The target is a TonB-dependent receptor domain-containing protein from Vibrio, possibly just one domain of it: GEYVRSITPFEGNVGLNYQQQDFNAFATWNWAGAMDRVPSCQTSLGQKTECAQTEAWNTLDLGASYQITKDFRLSATIINLFDKEYIRYQDVAGIADESKRYSTEPGRYFTVNAKYIF

The starting binder is a nanobody, numbered sequentially along its chain: QVQLVESGGGLVQAGDSLRLSCAASGLTFNTLEMGWFRQAPGREREFVASIDWDGGNTYGTDSVKGRFAISRDNAKNTMYLQMNSLKPEDTAVYYCAAEELSRYRGLTPYWGQGTQVTVSS

Modelled complex:
Amino acid sequence: GEYVRSITPFEGNVGLNYQQQDFNAFATWNWAGAMDRVPSCQTSLGQKTECAQTEAWNTLDLGASYQITKDFRLSATIINLFDKEYIRYQDVAGIADESKRYSTEPGRYFTVNAKYIF
Amino acid sequence: QVQLVESGGGLVQAGDSLRLSCAASGLTFNTLEMGWFRQAPGREREFVASIDWDGGNTYGTDSVKGRFAISRDNAKNTMYLQMNSLKPEDTAVYYCAAEELSRYRGLTPYWGQGTQVTVSS
């Protein structure tokens, strides 16, 4: 039989935390290399093609929260600060290239959360 | 690769306390929303408690409110479940779960292997 070795892109993340008693913040950098060593696939019409390839990418996530009073906390995040359009190879490994555009990760989004304790 | 490892389970008597821990590796802990689930023999896995990325918002299912407290220490990459006033009904395998803030929710949660909690009467 044939032996198949797993091939994955080089990827990682690094984050910074800052925490004081009433204040929290983070910054997280995420990245992956390109994946262009892919097997053969078929298009939806049955023609042979290469399976999906992915481009290198990196993103930055930020967050902060503050306990304004003992009864009120406010927090916010910005995910994908630079609004990168990207696909993680793990989500498209082994599928045809025409299908990969349905696997994009979220673009930039922002959350705000407020908690009141009574 | 992301790994969640639970610890702190064991056999205790009704009324006792236990503290479960979930250590996360492979991702920056401060970008995870986390929670605890449990599964008793012959029953479906059920939600127990959850905590947002900064620890300020927590939610617990009604059957554990007032008895269990969820917390996290982002400097130690660890989430905790403090279980007080344990009852035989709390007997289950307890699972740690996490979701990345960078992904669509509900699609690709990470799960630990579980830790057994047994409460004898």
């Amino acid at each position: 039989g044939e032996y198949v070795r797993s091939i994955t892109p080089f990827e990682g993340n690094v984050g910074l935390n800052y925490q004081q008693q009433d204040f929290n913040a983070f910054a997280t950098w995420n990245w992956a290399g390109a994946m262009d060593r892919v097997p053969s696939c078929q298009t939806s019409l049955g023609q042979k093609t290469e399976c999906a390839q992915t481009e290198a990418w990196n993103t930055l996530d930020l967050g902060a929260s503050y306990q304004i009073t003992k009864d009120f906390r406010l927090s916010a995040t910005i995910i994908n600060l630079f609004d990168k359009e990207y696909i993680r190879y793990q989500d498209v490994a082994g599928i045809a290239d025409e299908s990969k555009r349905y696997s994009t990760e979220p673009g930039r989004y922002f959350t705000v959360n407020a908690k009141y304790i009574f | 690769q992301v790994q969640l490892v639970e610890s702190g389970g064991g056999l205790v008597q009704a009324g006792d306390s236990l503290r479960l821990s979930c250590a996360a590796s492979g991702l920056t802990f401060n970008t995870l929303e986390m929670g605890w689930f449990r599964q008793a023999p012959g029953r479906e896995r059920e939600f127990v408690a959850s905590i947002d990325w900064d620890g300020g918002n927590t939610y617990g299912t009604d059957s554990v409110k007032g008895r269990f407290a969820i917390s996290r220490d982002n400097a130690k990459n660890t989430m905790y479940l403090q279980m007080n006033s344990l009852k035989p009904e709390d007997t289950a395998v307890y699972y740690c779960a996490a979701e990345e803030l960078s992904r669509y929710r509900g699609l690709t949660p990470y799960w630990g292997q579980g830790t057994q909690v047994t409460v004898s009467s």

The site is mostly a face of β-strands, carrying the target's Phe26, Gly63, Ala64, Thr77 and Ile79 among polar residues such as Asp61 and Arg73. Beside it, loops and short helices present Arg88, Asp91, Glu105 and Pro106. The binder's CDR1 and CDR2 lie on the strands, while CDR3 reaches toward the charged patch. All structures and binding outcomes here are predicted, and none is measured.

Each variant adds mutations to the parent sequence, the best binder so far. Is the first, Ser102Gln, bad news for predicted binding? No, it's good news. In CDR3, Ser102 hydrogen-bonds to the target's Arg88, whereas glutamine packs against the target's Asp61 and hydrogen-bonds there. Its longer reach probably helps, outweighing a lost contact between the binder's Thr31 and the target's Thr28. Gln102 joins the parent sequence.

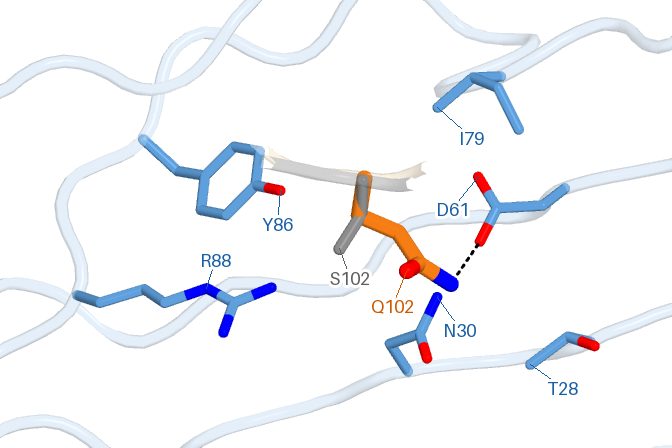
Ser102Gln near the target's Asp61 and Arg88, with the old side chain gray, the new one orange and target residues blue. In every panel, a dashed line is a polar contact in that particular model; a bond that most other predictions lack is treated as absent in the text.

In what direction, if any, would Asn57Lys/Arg103Lys move predicted binding? Steeply downward, with no reliable placement on the target. In the parent, CDR2's Asn57 hydrogen-bonds to the target's Asn113, and CDR3's Arg103 forms salt bridges with the target's Asp91 and Glu105. Lysine keeps the charge at 103 but may bridge those acids less well than arginine's broad tip. Either mutation could be responsible.

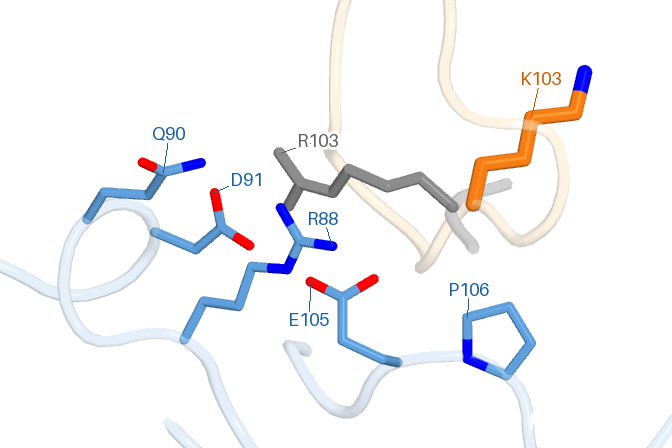
Arg103Lys laid onto the parent's pose, near the target's Arg88, Asp91 and Glu105.

How would binding shift if the binder took on Tyr104Asp? It is predicted to weaken greatly, leaving no convincing complex. The CDR3 tyrosine rests against the target's Glu105 and Pro106. Aspartate gives up that ring and brings a negative charge toward Glu105, so repulsion probably compounds the lost packing.

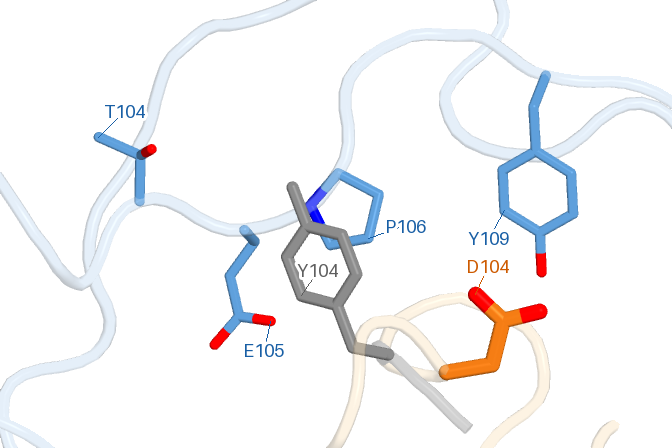
Tyr104Asp laid onto the parent's pose, beside the target's Glu105 and Pro106.

Does Thr28Tyr/Asn57Ser spell trouble for modelled binding? Yes, serious trouble. The binder's Thr28, in CDR1, hydrogen-bonds to the target's Asn13 and packs on the target's Thr28, while tyrosine leans on the target's Asn30 instead. Ser57 loses the bond to the target's Asn113 and only grazes its Lys115. The binder's Tyr104 also slips off the target's Glu105. These losses may add up, but the two mutations can't be judged separately.

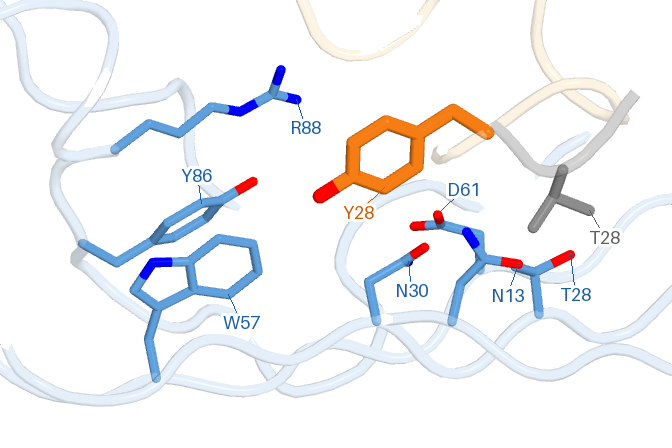
Thr28Tyr among the target's Asn13, Thr28 and Asn30.

Which way would Leu101Glu/Gln102Ser push predicted binding? Far down, and the binder finds no dependable position. In CDR3, Leu101 packs against the target's Ile79 while its backbone hydrogen-bonds to the target's Tyr109. Glutamate plausibly suits that greasy spot poorly, and returning to Ser102 also undoes the earlier gain.

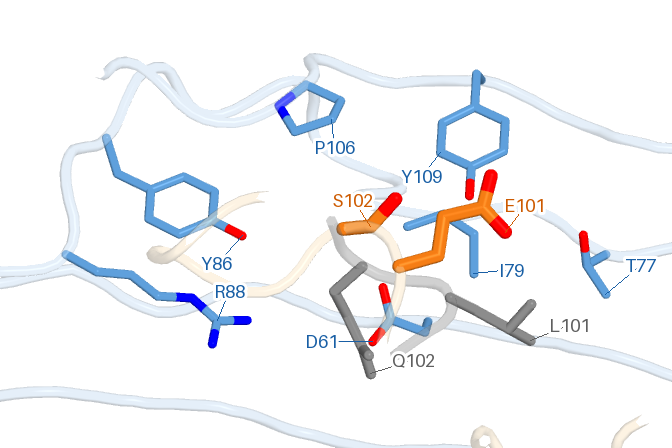
Leu101Glu/Gln102Ser laid onto the parent's pose, near the target's Asp61, Ile79 and Tyr109.

What would happen to binding with Trp53Ile/Asn57Asp? It is expected to fall sharply, with no credible docking. CDR2's Trp53 spreads over the target's Phe26, Gly63, Ala64, Ser65 and Thr77, an area isoleucine probably can't cover. Asp57 meanwhile replaces the amide that bonds to the target's Asn113 with an acid, so there are two suspects.

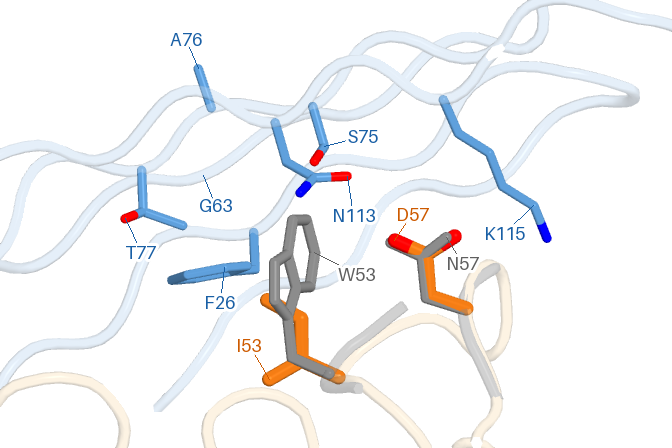
Trp53Ile/Asn57Asp laid onto the parent's pose, with the target's Phe26, Thr77 and Asn113.

Is Tyr104Met a setback for predicted binding? Yes, though a milder one than aspartate here. Methionine still packs on the target's Pro106 but lets go of Glu105, and new packing between the binder's Asn57 and the target's Lys115 doesn't compensate. A purely nonpolar chain seems to serve only part of this site.

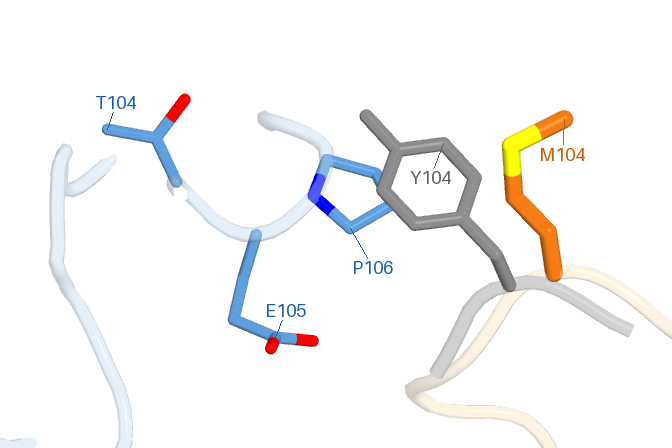
Tyr104Met beside the target's Glu105 and Pro106.

Where would Leu27Pro take modelled binding? A long way down. Both side chains merely brush the target's Asn13, but their CDR1 neighbours suffer: the binder's Thr28 loses its hydrogen bond to Asn13, and the binder's Asn30 stops packing on the target's Phe26. Proline's restricted backbone probably reshapes the loop, at a cost that added packing between the binder's Arg103 and the target's Glu105 can't repay.

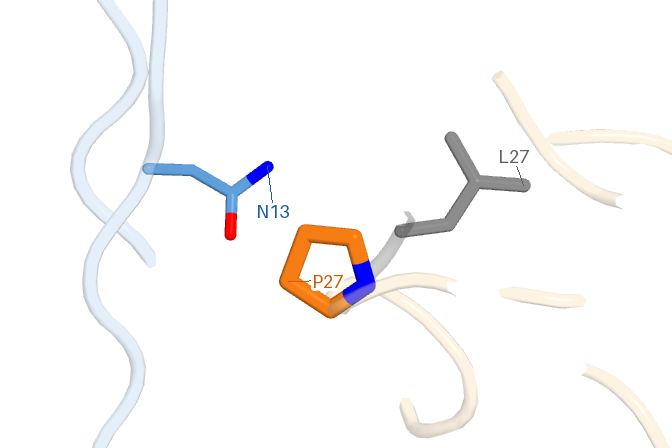
Leu27Pro next to the target's Asn13.

How would binding respond to Gln102Ser/Arg105His? It is predicted to drop heavily, and no trustworthy complex emerges. Serine gives up glutamine's hold on the target's Asp61. The binder's Arg105 has no consistent target contact, so the contacts don't explain any further cost from histidine, though it might affect CDR3's shape or charge.

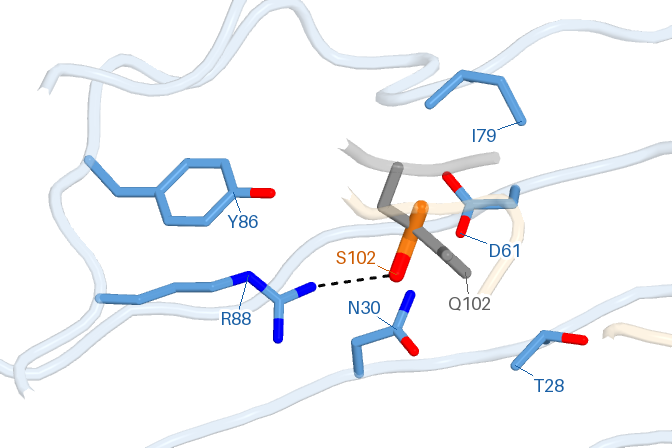
Gln102Ser near the target's Asp61 and Arg88.

Would Glu100Gln hurt predicted binding? Yes, badly, leaving the binder without a settled position. Glu100 in CDR3 forms a salt bridge with the target's Arg88, and glutamine keeps nearly the same shape without the charge. That suggests negative charge matters here, perhaps by offsetting the binder's Arg103, which also sits close to Arg88.

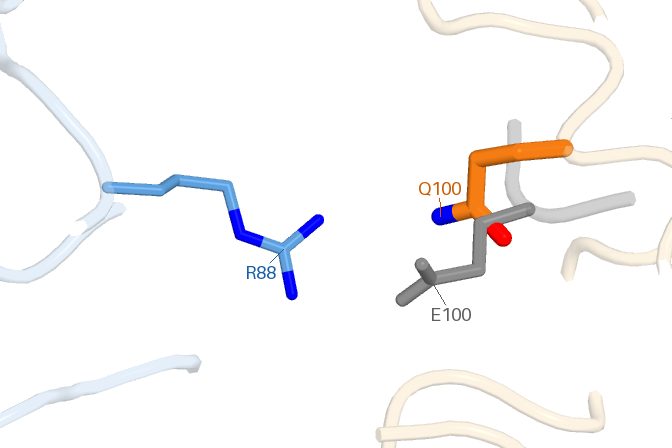
Glu100Gln and the target's Arg88.

In which direction would Asp54Glu/Arg103Tyr send computed binding? Sharply downward, with no convincing fit. CDR2's Asp54 packs on and hydrogen-bonds to the target's Ser65 and forms a salt bridge with its Arg73, an arrangement the longer glutamate may overshoot. Tyrosine at 103 can't make salt bridges with the target's Asp91 and Glu105. Either change, or both, could explain the fall.

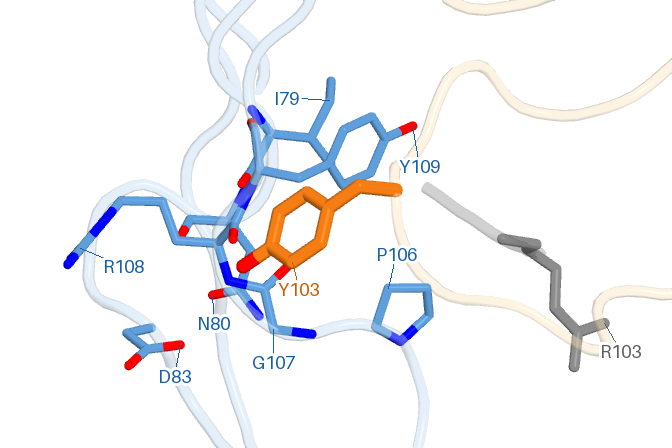
Arg103Tyr laid onto the parent's pose, near the target's Ile79, Pro106 and Tyr109.

How would binding change with Trp53Ile alone? It is predicted to weaken drastically, again with no reliable complex, so this mutation does harm without Asp57. The target's Gly63 and Ala64 are tiny, leaving a shallow floor beside its Phe26. A flat indole ring likely fills that space far better than a short, branched chain.

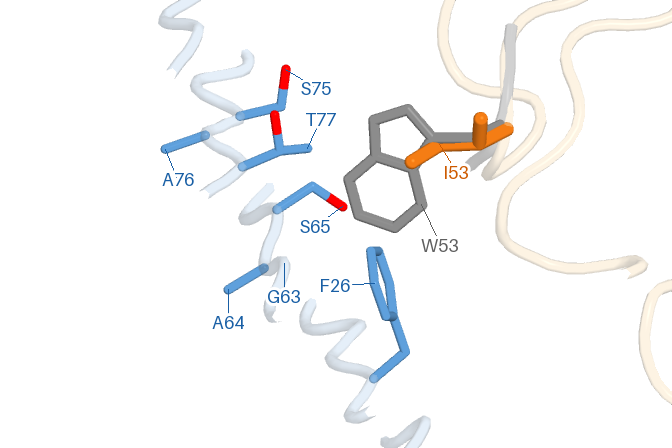
Trp53Ile laid onto the parent's pose, over the target's Phe26, Gly63, Ala64 and Thr77.

Is Asn30Gly/Asp54Asn unwelcome news for modelled binding? Yes, very, and the binder can't be placed with confidence. Its Asn30, in CDR1, hydrogen-bonds to the target's Asn17 and packs on Phe26, and glycine has no side chain for either job. Asn54 removes the charge that pairs with the target's Arg73. Both losses are plausible causes.

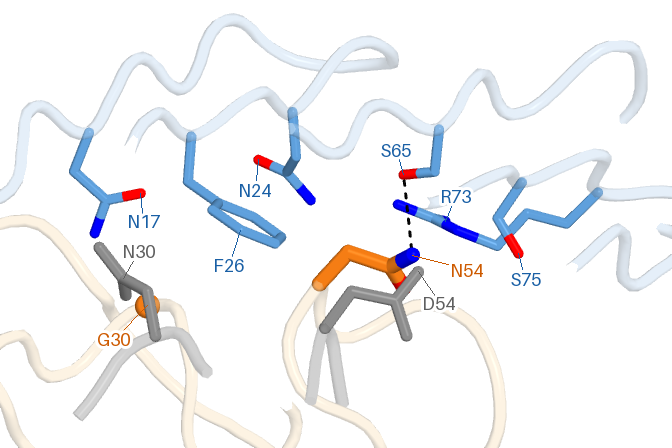
Asn30Gly/Asp54Asn near the target's Asn17, Phe26, Ser65 and Arg73.

Which way would predicted binding move with Asn57Asp/Arg103Gln? Strongly downward, with no dependable docking. Neutral glutamine can't replace Arg103's salt bridges to the target's Asp91 and Glu105, and aspartate may disturb the bond from position 57 to the target's Asn113. Every replacement of Arg103 so far fares poorly, though always alongside another mutation.

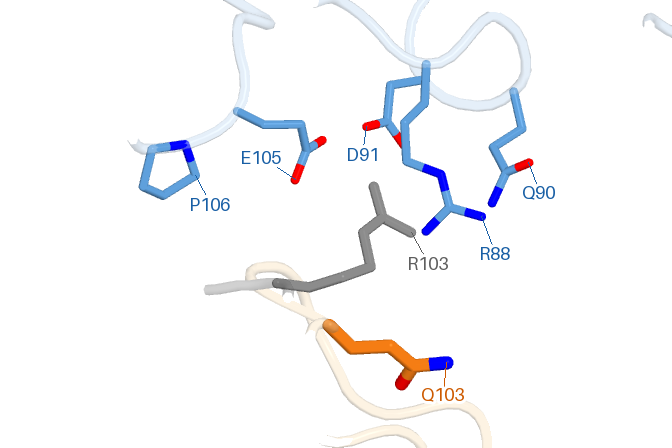
Arg103Gln laid onto the parent's pose, near the target's Arg88, Asp91 and Glu105.

How would the binder fare with Thr28Arg/Tyr104Leu? Its binding is expected to weaken severely, with no clear way to sit on the target. Arginine is much longer than the threonine nestled by the target's Asn13 and Thr28. Leucine, like methionine, offers nothing polar to the target's Glu105, which the tyrosine touches. Their separate effects remain unknown.

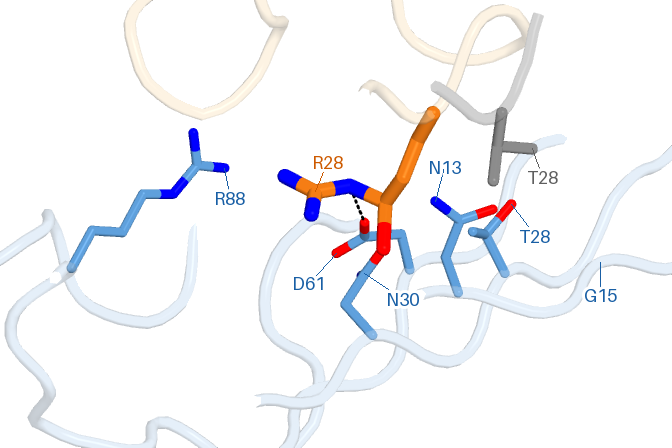
Thr28Arg near the target's Asn13, Thr28 and Asn30.

Does Leu101Met/Tyr104Arg work against predicted binding? No, it improves it. Methionine keeps leucine's packing on the target's Ile79 and the backbone bond to Tyr109, and also reaches Thr77. Arg104 retains tyrosine's packing on the target's Pro106 and adds salt bridges to Asp91 and Glu105. It also packs on the target's Ser103, hydrogen-bonding to that residue's backbone, while its own backbone bonds to Glu105.

A positive charge in this acidic patch fits the poor showing of aspartate, but methionine may share the credit. Both mutations enter the parent sequence.

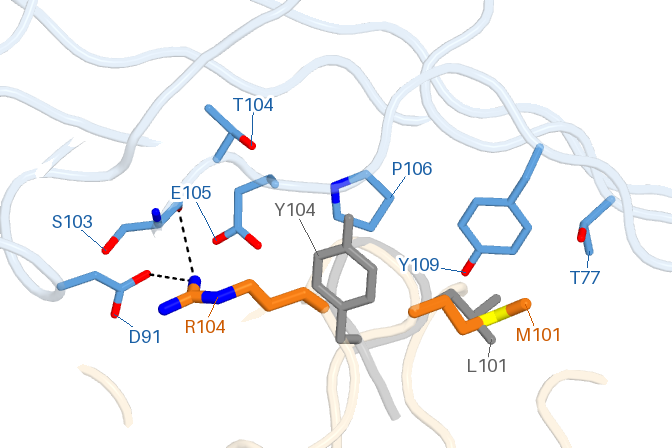
Leu101Met/Tyr104Arg with the target's Thr77, Asp91, Ser103, Glu105 and Pro106.

In what direction would Asn30Leu/Glu100Asp shift modelled binding? Upward. Leucine trades the hydrogen bond to the target's Asn17 for packing on it, and stays against Phe26, a natural partner for a nonpolar chain. Asp100 has no lasting target contact, so the salt bridge to Arg88 is dispensable here. Unlike Gln100, it remains negative, which may be what counts.

Elsewhere, the binder's Thr28, Thr31 and Asp54 gain contacts with the target's Asn30, Asp61 and Asn24, respectively. The binder's Gly56 loses its backbone bond to the target's Lys115, and its Gln102 stops packing on Asp61. Neither mutation can be credited alone, and both are carried forward.

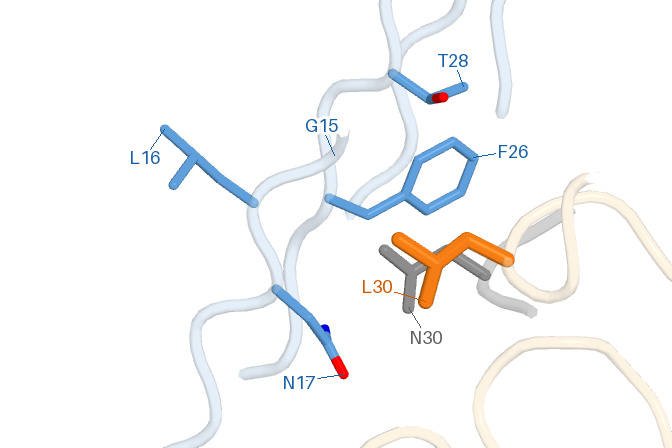
Asn30Leu beside the target's Asn17 and Phe26.

How would binding shift if the binder took on Asp54Arg? It is predicted to weaken enormously, leaving no credible complex. Asp54 packs against and hydrogen-bonds to the target's Asn24 and Ser65, and pairs with its Arg73. A bulky positive side chain probably crowds that spot and turns attraction to Arg73 into repulsion.

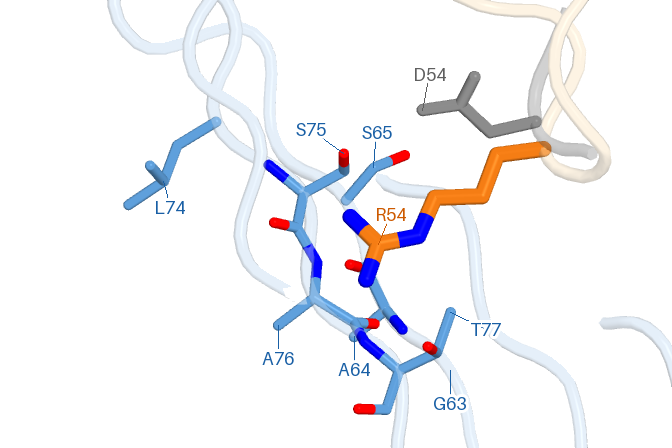
Asp54Arg laid onto the parent's pose, near the target's Ala64, Ser65 and Ser75.

The best design overall carries Asn30Leu/Glu100Asp/Leu101Met/Ser102Gln/Tyr104Arg: QVQLVESGGGLVQAGDSLRLSCAASGLTFLTLEMGWFRQAPGREREFVASIDWDGGNTYGTDSVKGRFAISRDNAKNTMYLQMNSLKPEDTAVYYCAAEDMQRRRGLTPYWGQGTQVTVSS

It is predicted to bind far better than the starting nanobody, although confidence in the modelled interface is only moderate.

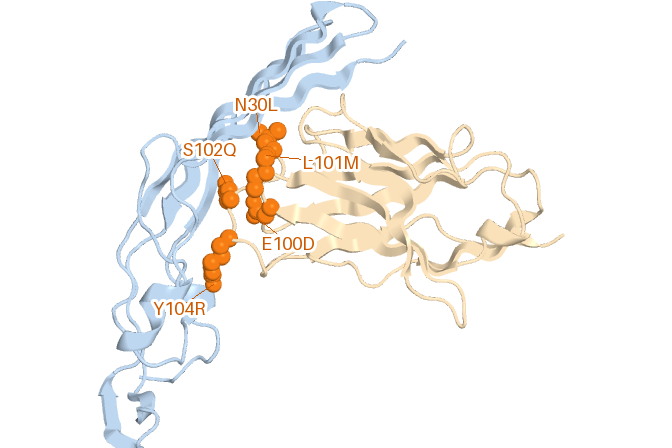
The final complex, with the target pale blue, the binder pale orange and side chains that differ from the start as orange spheres.

On the target's strands, the predictions favor a broad aromatic at binder position 53, covering the floor around Gly63 and Ala64, and a short acid at 54, facing Ser65 and Arg73. Nonpolar chains appear to suit position 30, against the target's Phe26, and position 101, against its Thr77 and Ile79. Glutamine is favored at 102, where it ends up hydrogen-bonding to the target's Asn30, Asp61 and Arg88. Arginines at 103 and 104 complement the target's Asp91 and Glu105, and position 100 does best staying acidic.

The clearest changes to avoid, each predicted to harm binding on its own, are proline at 27, isoleucine at 53, arginine at 54, glutamine at 100, and aspartate or methionine at 104. The binder's Thr28, Asn57 and Arg103 also look worth keeping, though that evidence comes only from paired mutations.